The target is a bacterial TRASH domain-containing protein.

Target sequence: MRLLILLAIIYLCYRALKSWMLQSRSTQKTVFDKTAGEMDDVMIKDPFCKIYFPKKDSVHLRIDGKDLYFCSTECRDKFEETYSKK

Starting antibody Fv, numbered sequentially along VH and along VL: VH: QVQLVQSGAEVVKPGASVKVSCKASGYTSIDYYIHWVRQAPGQGLEWIGSIYVLNGDTNYAQKFQGRATLTVDTSISTAYMELSRLRSDDTAVYYCTRDDLYSPILFDVWGKGTTVTVSS VL: DIVMTQTPLSLSVTPGQPASISCKSSQSLGKDMLALFLSWYLQKPGQSPQSLIYKASNRASGVPDRFSGSGSGTDFTLKISRVEAEDVGVYYCGQDLVLPPTFGSGTKVEIK

Backbone model:
């Protein structure tokens, strides 16, 4: 009696863990985000030096909740320095 | 006083080319872009391309790639736009405008425009 | 290419009354980056365009304080607190973040 209950509990735990693991393995990558219009290889303007450059080669800065893109680390650092002096 | 002085109106036939000039005066530096923007009769503004006066680097709108040629002669402070294989829908006023590298203002100085009429 | 959509296309205003013009971009690139490259221009009848607002909200030199710009992301607004006769013309928004630079279709402002 006790052994059958124990085996049933072990089996149910195994099923729950397996289901949870399969759910955790489900992809969070959504194809519709890529089809929702992320900009392709566009040329964008550097906020510091005003040169157009490929976005894919950008250097990223997150500042005050904004996402900014630069052609080089030098432009990013100079922009951030100017921003901090305000 | 900073000014952009453009060449006079042109009437040309389809298939021909036109070359419009834009002379900068009152400038003390060559660290700026000259942009070309056109406006068809009763229409909005359409960007054609830009040239960096210091080194002659150009950008063109895809629509004008292969038809438009931007040049600059720094000895006379003059930029040129040449547009080839003209069609009736190229009839427009062609503006030059400045983008100073050290100014936050895009297109802070505009020429008065050059009317190009394509007529058979 | 980024499409800049202006509304309304035409606006008839009683002198002294406010006016508001909307400009919406077809895409965003880093939500707040477009604002650094959004400009407003006024083309008065028979004239070249002139700069009015840069970086979404900054008035160009000599522009009266009745003009104000605002917005972020893809949505931007130009407001005129009290329209005067000299404000007649076509207003354009433009962006130079993404090559090629593009303009809105224009909003014609008239006095009724």
């Amino acid at each position: 009696m006790r052994l059958l209950i124990l085996l049933a509990i072990i089996y149910l735990c195994y099923r729950a863990l397996k289901s949870w693991m399969l759910q955790s393995r489900s992809t969070q990558k959504t194809v519709f985000d890529k089809t929702a219009g992320e900009m392709d290889d566009v040329m964008i303007k550097d906020p510091f030096c005003k040169i157009y450059f490929p976005k894919k080669d950008s250097v990223h800065l997150r500042i005050d909740g904004k996402d900014l893109y630069f052609c080089s680390t030098e432009c990013r650092d100079k922009f951030e320095e100017t921003y901090s002096k305000k | 006083q900073v000014q952009l002085v453009q060449s006079g109106a042109e009437v040309v036939k389809p298939g021909a080319s036109v070359k419009v000039s834009c002379k900068a005066s009152g400038y003390t530096s060559i660290d700026y872009y000259i942009h070309w923007v056109r406006q068809a009769p009763g229409q909005g503004l359409e960007w054609i391309g830009s040239i960096y006066v210091l080194n002659g680097d150009t950008n063109y709108a895809q629509k004008f790639q292969g038809r438009a040629t931007l040049t600059v002669d720094t000895s006379i402070s003059t930029a040129y736009m040449e547009l080839s294989r003209l069609r009736s829908d190229d009839t427009a006023v062609y503006y030059c405008t400045r983008d100073d590298l050290y100014s936050p203002i895009l297109f802070d100085v505009w020429g008065k425009g050059t009317t190009v009429t394509v007529s058979s | 290419d980024i499409v800049m959509t202006q509304t309304p296309l035409s606006l008839s205003v009683t002198p002294g009354q406010p006016a508001s013009i909307s400009c919406k971009s077809s895409q965003s690139l880093g939500k707040d980056m477009l604002a650094l490259f959004l400009s407003w221009y006024l083309q008065k009848p028979g004239q070249s365009p002139q700069s009015l607002i840069y970086k979404a909200s900054n008035r160009a030199s000599g522009v009266p304080d009745r003009f104000s710009g605002s917005g972020s992301g893809t949505d931007f607004t130009l407001k005129i607190s009290r329209v005067e006769a000299e404000d007649v013309g076509v207003y354009y928004c433009g962006q130079d973040l993404v090559l090629p630079p593009t303009f809105g279709s224009g909003t014609k402002v008239e006095i009724k």

All structures and binding effects described here are predicted by computation, and none has been measured.

What does VL M33H do to a CDR-L1 methionine that rests against the target's Pro47, Leu68 and Tyr69? It is predicted to destabilize the complex severely and is dropped. The variant cannot be placed reliably on the target, so its contacts are unknown, but a rigid, polar histidine probably suits this hydrophobic patch poorly.

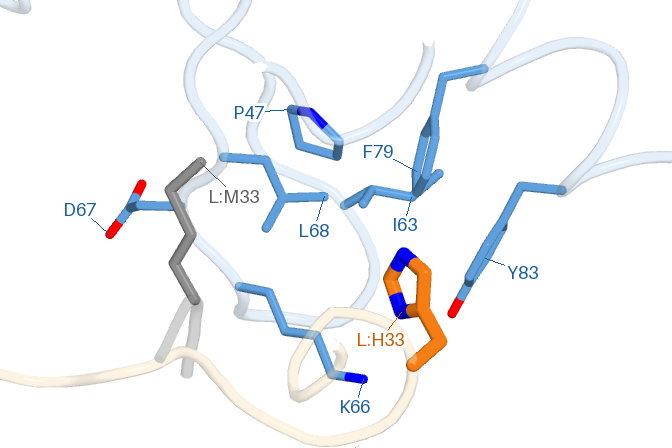
VL M33H laid onto the parent's pose near target Pro47, Lys66 and Leu68, with the old side chain gray, the new one orange and target residues blue. These views use one predicted model apiece and draw its polar contacts as dashes; only those that persist from model to model count as bonds in the text.

How about VL L29S, in the same loop, where leucine lies against target Met39 and Lys55? The modelled interaction gets stronger, and this variant becomes the parent sequence. Serine hydrogen-bonds to target Lys55, while VH Tyr33 and His35 gain contacts with target Tyr52, and VL Asp96 shifts its hydrogen bond from that tyrosine's backbone to its side chain. Removing the leucine may let the interface settle differently, which could matter more than serine's own bond.

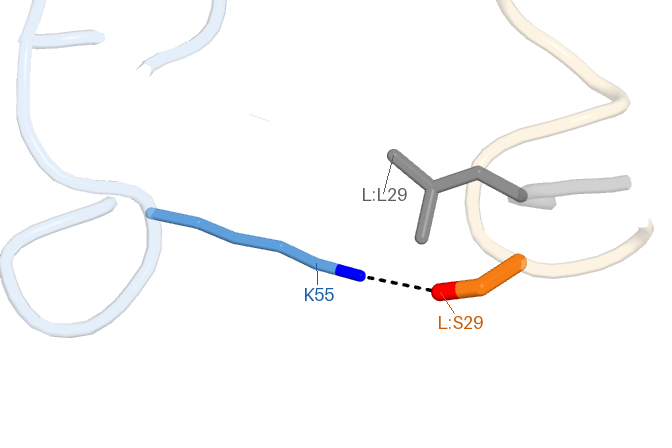
VL L29S beside target Lys55, with the old binder laid onto the new pose.

Does VH Y102V matter, given that this CDR-H3 tyrosine has no lasting contact with the target? Predicted stability is about the same, so the parent sequence stays. Valine finds no partner either, suggesting that the ring adds little to the interface.

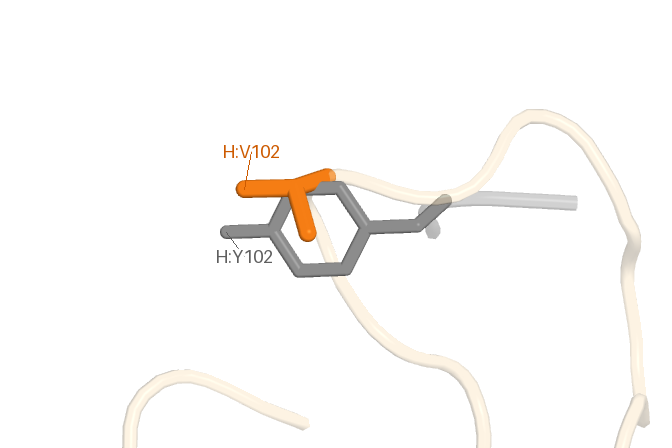
VH Y102V, with no target residue near enough to draw.

What if CDR-H3 takes VH P104V and L106M together, where proline grazes target Lys50 and leucine grazes target Lys45? The modelled interaction hardly changes, and neither mutation is kept. Valine remains at the fringe of target Lys50, while methionine settles against that lysine without an evident net benefit.

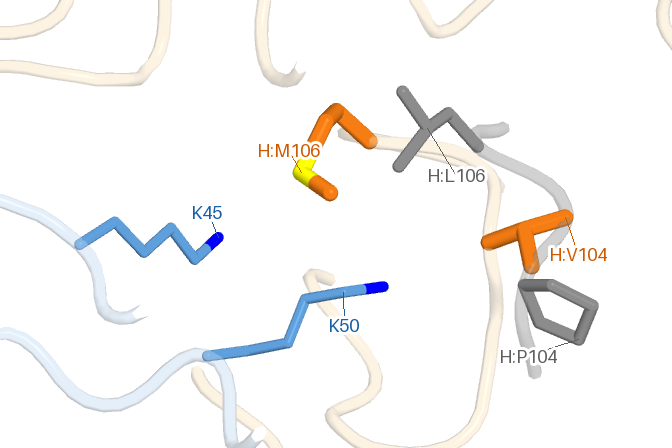
VH P104V and L106M with target Lys45 and Lys50.

What happens when VL G30L adds a side chain to a CDR-L1 glycine that only just reaches target Lys55? The mutation is predicted to stabilize the complex and joins the parent sequence. Leucine lies against target Lys55 and Tyr69. Lysine has a long hydrocarbon stem beneath its charge, so the likely gain comes from covering that stem and the neighboring aromatic ring.

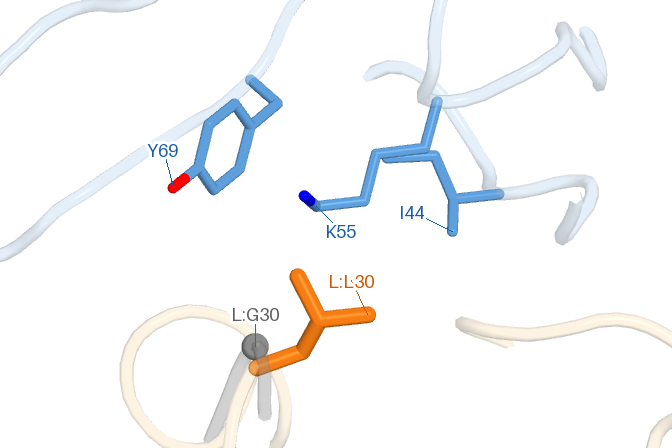
VL G30L near target Ile44, Lys55 and Tyr69, with the old binder laid onto the new pose.

Is there an effect from VH S29E, which puts a negative charge at a CDR-H1 position with no regular target partner? The complex is predicted to be about as stable as before, and serine stays. Glutamate also makes no lasting contact. Elsewhere, VH Asp99 loses its salt bridge to target Lys50, apparently at little cost.

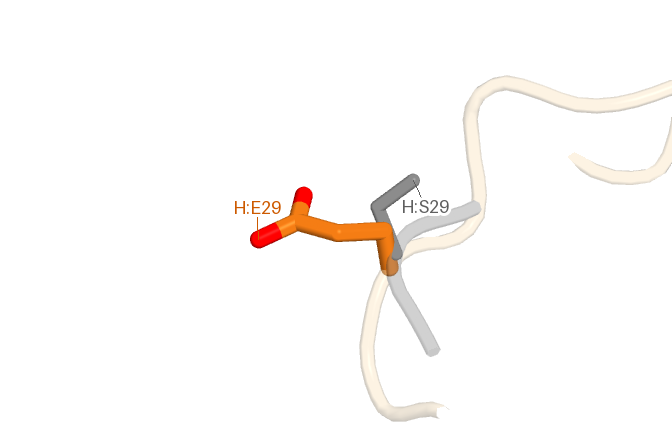
VH S29E, with the old binder laid onto the new pose and no target residue in drawing range.

What comes of pairing VH I105V with VL D96K? The CDR-H3 isoleucine skims target Lys50, while the CDR-L3 aspartate forms a salt bridge with target Lys45 and both hydrogen-bonds to and leans on target Tyr52. The modelled interaction gets much weaker, and the pair is discarded. No dependable pose emerges. Repulsion between the new lysine and target Lys45 is a plausible cause, although this variant does not separate the mutations.

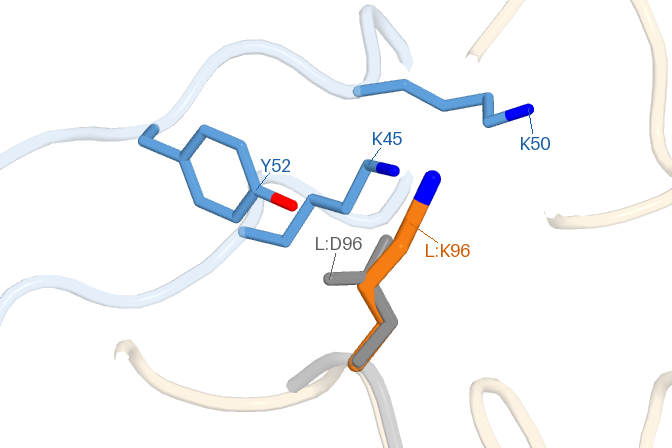
VL D96K laid onto the parent's pose, with target Lys45, Lys50 and Tyr52.

And what if VH I105V comes with VH L106S, changing the isoleucine that skims target Lys50 and a leucine that brushes target Lys45 and Lys50? Together they are predicted to stabilize the complex, and both enter the parent sequence. Valine still skims target Lys50, and serine only brushes target Lys45. VL Asp96 returns its hydrogen bond to the backbone of target Tyr52, and VH His35 loses its packing there. These contacts do not explain the gain, and neither mutation can be credited alone. Valine's acceptability here does add to the suspicion against VL D96K.

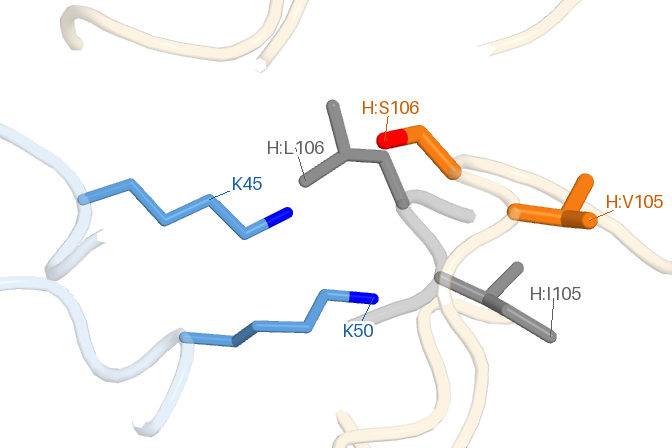
VH I105V and L106S with target Lys45 and Lys50.

How does the complex respond to VH D100G, at a CDR-H3 aspartate linked to target Lys50 by a backbone hydrogen bond? A large destabilization is predicted, so aspartate is retained. The variant has no trustworthy pose to inspect. Glycine gives a backbone much more freedom, and it may loosen the loop shape that presents this bond.

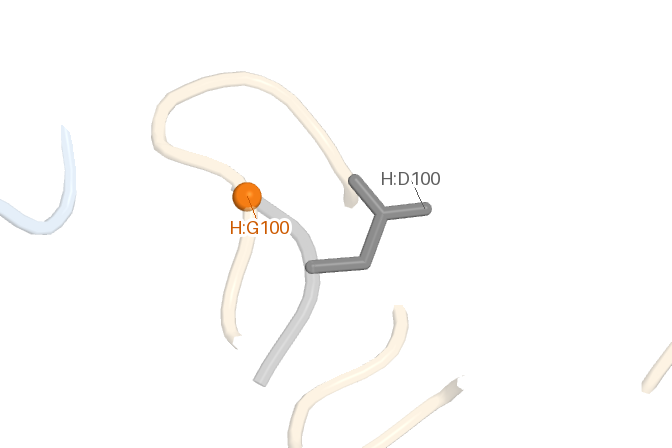
VH D100G, shown without target residues because none is close enough.

Does an aromatic ring change anything in VH L54Y, where the CDR-H2 leucine has no persistent target contact? The modelled interaction holds roughly level, and the mutation is left behind. Tyrosine gains no steady partner, and nearby VH Tyr52 loses its packing against target Ile51 with little apparent consequence.

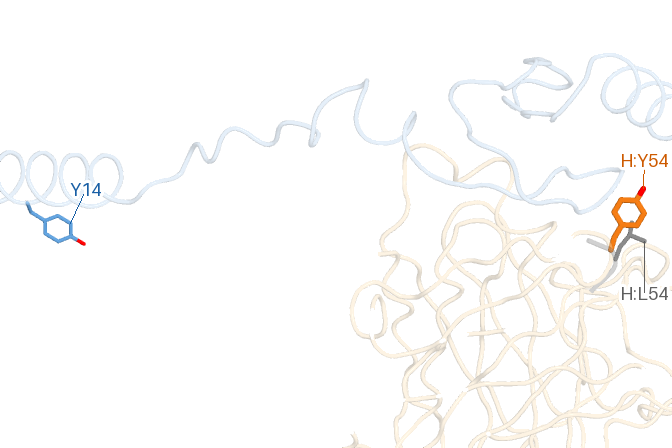
VH L54Y near target Tyr14.

What about VH Y52V with VL V98I, when the CDR-H2 tyrosine sits against target Ile51 and the CDR-L3 valine against target Val42? Predicted stability barely moves, and the parent sequence stands. The new VH valine only grazes target Leu22, and the VL isoleucine lightly touches target Met39, Val42, Met43 and Ile44. Meanwhile, VH Asp31 gains a salt bridge to target Arg15, VH Tyr33 bonds to the backbone of target Lys50, and VH Leu101 meets target Lys18. These additions may offset the lost packing.

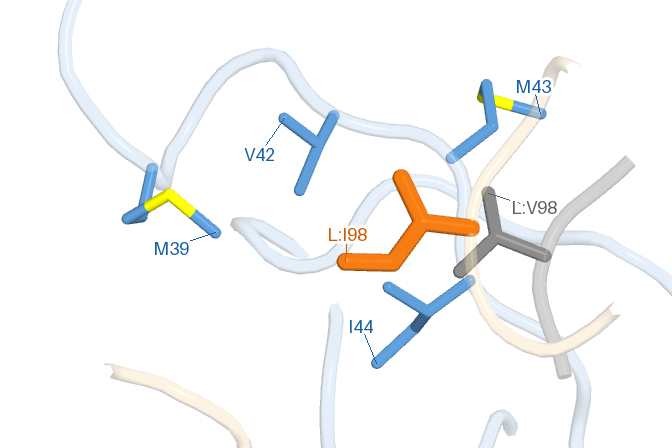
VL V98I with target Met39, Val42, Met43 and Ile44.

Does VL Q27D register, at a CDR-L1 glutamine in glancing contact with target Met39? It leaves the modelled interaction essentially unchanged and is not adopted. Aspartate has no consistent target contact, which suggests that the original touch contributes little.

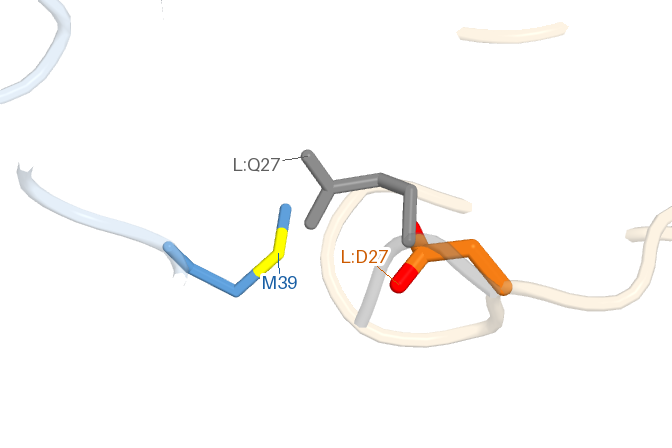
VL Q27D near target Met39.

How does VH L54F fare, putting a ring without a hydroxyl in place of the unengaged CDR-H2 leucine? The prediction is about the same as for the parent sequence, which keeps leucine. Like tyrosine, phenylalanine makes no lasting contact, so this position probably lies outside the working interface.

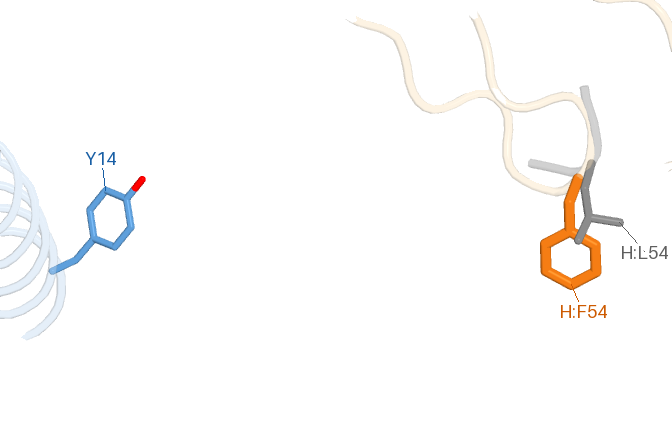
VH L54F near target Tyr14.

What does VL S29A do, now that this serine only brushes target Met39 in the parent sequence? The modelled interaction is about equally strong, and serine remains. Alanine nestles against target Met39. Since it lacks a hydroxyl, the hydrogen bond seen earlier with target Lys55 appears dispensable, at least with VL Leu30 next door.

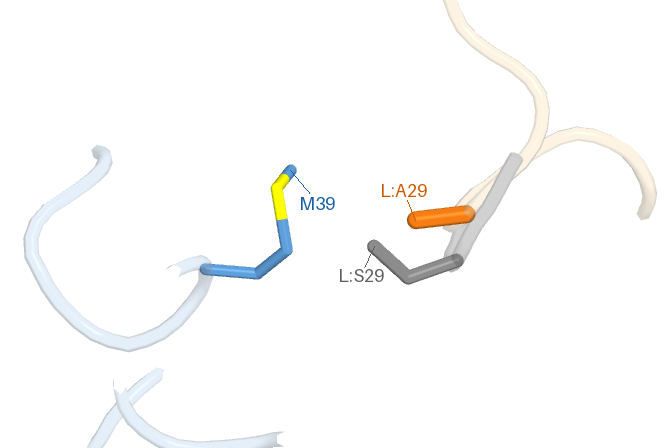
VL S29A beside target Met39.

What follows when VL D96E lengthens the acid that forms a salt bridge with target Lys45 and a backbone hydrogen bond with target Tyr52? Little changes in predicted stability, and aspartate is kept. The hydrogen bond survives but the salt bridge does not, and the contacts of VH Tyr52 with target Ile51 and VH Asp99 with target Lys50 also lapse. Set beside the lysine variant, this suggests that a compatible charge matters more here than one exact salt bridge.

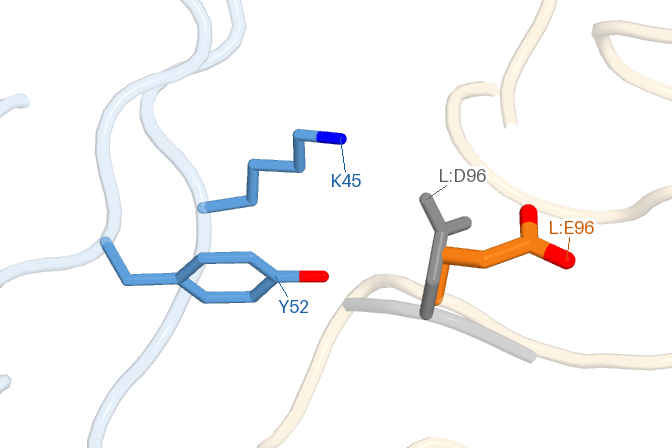
VL D96E with target Lys45 and Tyr52.

Do VL S29E and P101V shift the balance, replacing the serine that brushes target Met39 and a CDR-L3 proline at the edge of target Tyr52? The pair is predicted to be roughly neutral and is not carried forward. Glutamate forms a salt bridge with target Lys55, valine stays marginal to target Tyr52, and VH His35 regains its packing on that tyrosine. The salt bridge may only repay the cost of drawing its charges away from water.

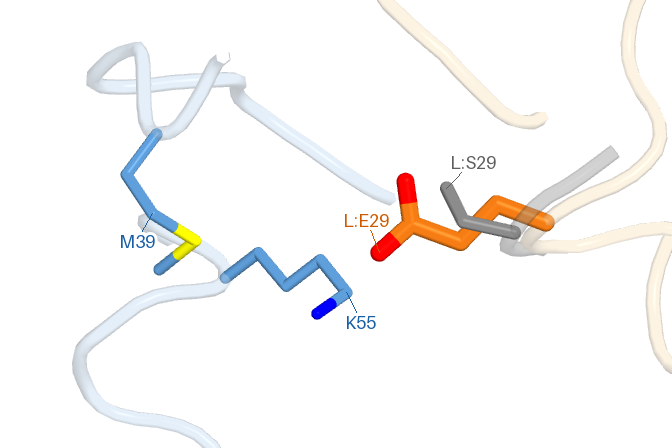
VL S29E with target Met39 and Lys55.

What if VH Y102S swaps the unpartnered CDR-H3 tyrosine for a small polar residue? The modelled interaction stays much as it was, and so does the parent sequence. The pose shifts, but serine finds no steady contact. As with valine, the side chain here seems to count for little.

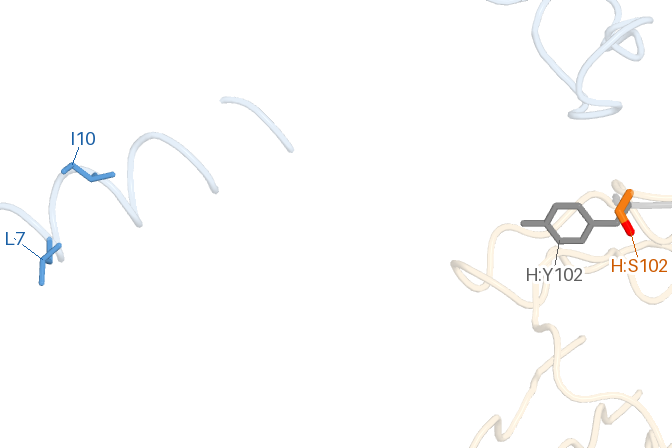
VH Y102S near target Leu7 and Ile10.

How do VH L101I and VL F37I play out, where the CDR-H3 leucine lies against target Lys50 and Ile51 and the CDR-L1 phenylalanine against target Lys45 and Pro47? They are predicted to destabilize the complex and are set aside. VH Ile101 keeps the same partners, but VL Ile37 retains only target Lys45, and VH Asp100 loses its backbone hydrogen bond to target Lys50. Losing the ring against proline could be responsible, as could isoleucine's branching near the CDR-H3 backbone, and the variant cannot tell these apart.

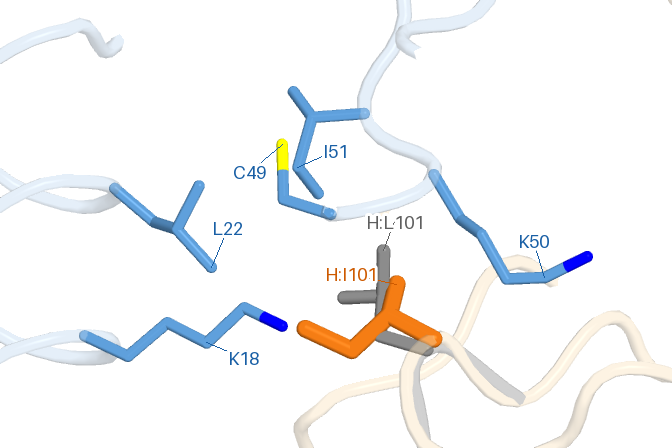
VH L101I near target Cys49, Lys50 and Ile51, with the old binder laid onto the new pose.

The best design overall carries VL L29S and G30L with VH I105V and L106S. Its modelled interaction is much stronger than that of the starting antibody, and its interface is predicted with confidence.

Final sequence: VH: QVQLVQSGAEVVKPGASVKVSCKASGYTSIDYYIHWVRQAPGQGLEWIGSIYVLNGDTNYAQKFQGRATLTVDTSISTAYMELSRLRSDDTAVYYCTRDDLYSPVSFDVWGKGTTVTVSS VL: DIVMTQTPLSLSVTPGQPASISCKSSQSSLKDMLALFLSWYLQKPGQSPQSLIYKASNRASGVPDRFSGSGSGTDFTLKISRVEAEDVGVYYCGQDLVLPPTFGSGTKVEIK

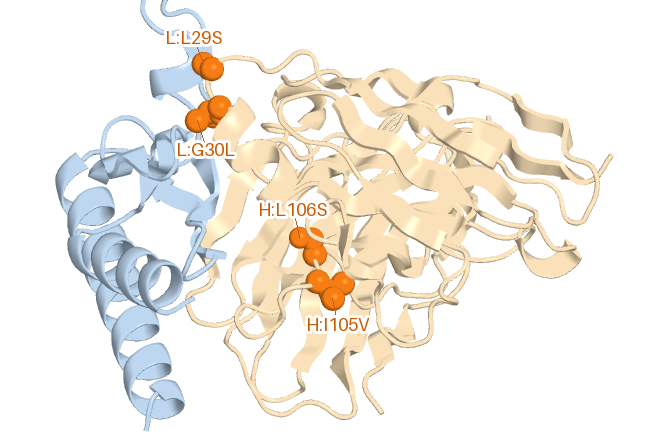
The whole final complex, with the target pale blue, the binder pale orange and side chains that differ from the start as orange spheres.

For this target, the predictions favor nonpolar packing from CDR-L1: VL Met33 against target Pro47, Leu68 and Tyr69, VL Leu36 and Phe37 against target Pro47, and VL Leu30 across target Lys55 and Tyr69. At VL position 29, serine is preferred to leucine, and alanine does about as well as serine. CDR-L3 adds backbone hydrogen bonds from VL Leu97 and Leu99 to the target strand bearing Lys45 and Met43, while VL Leu99 and VH Tyr33 rest on target Tyr52.

Around target Lys45 and Lys50, the favored design presents acids, with VH Asp99 and VL Asp96, where glutamate is also tolerated. Its CDR-H3 holds target Lys50 through backbone hydrogen bonds involving VH Asp100 and Ser103 and through packing by VH Leu101, and the smaller VH Val105 and Ser106 are favored as a pair.

The predictions argue against histidine at VL position 33 and glycine at VH position 100. From paired mutations, they also caution against lysine at VL position 96 and against combining isoleucines at VH position 101 and VL position 37. Changes at positions with little or no target contact, such as VH 29, 54 and 102 or VL 27, are expected to do little for binding.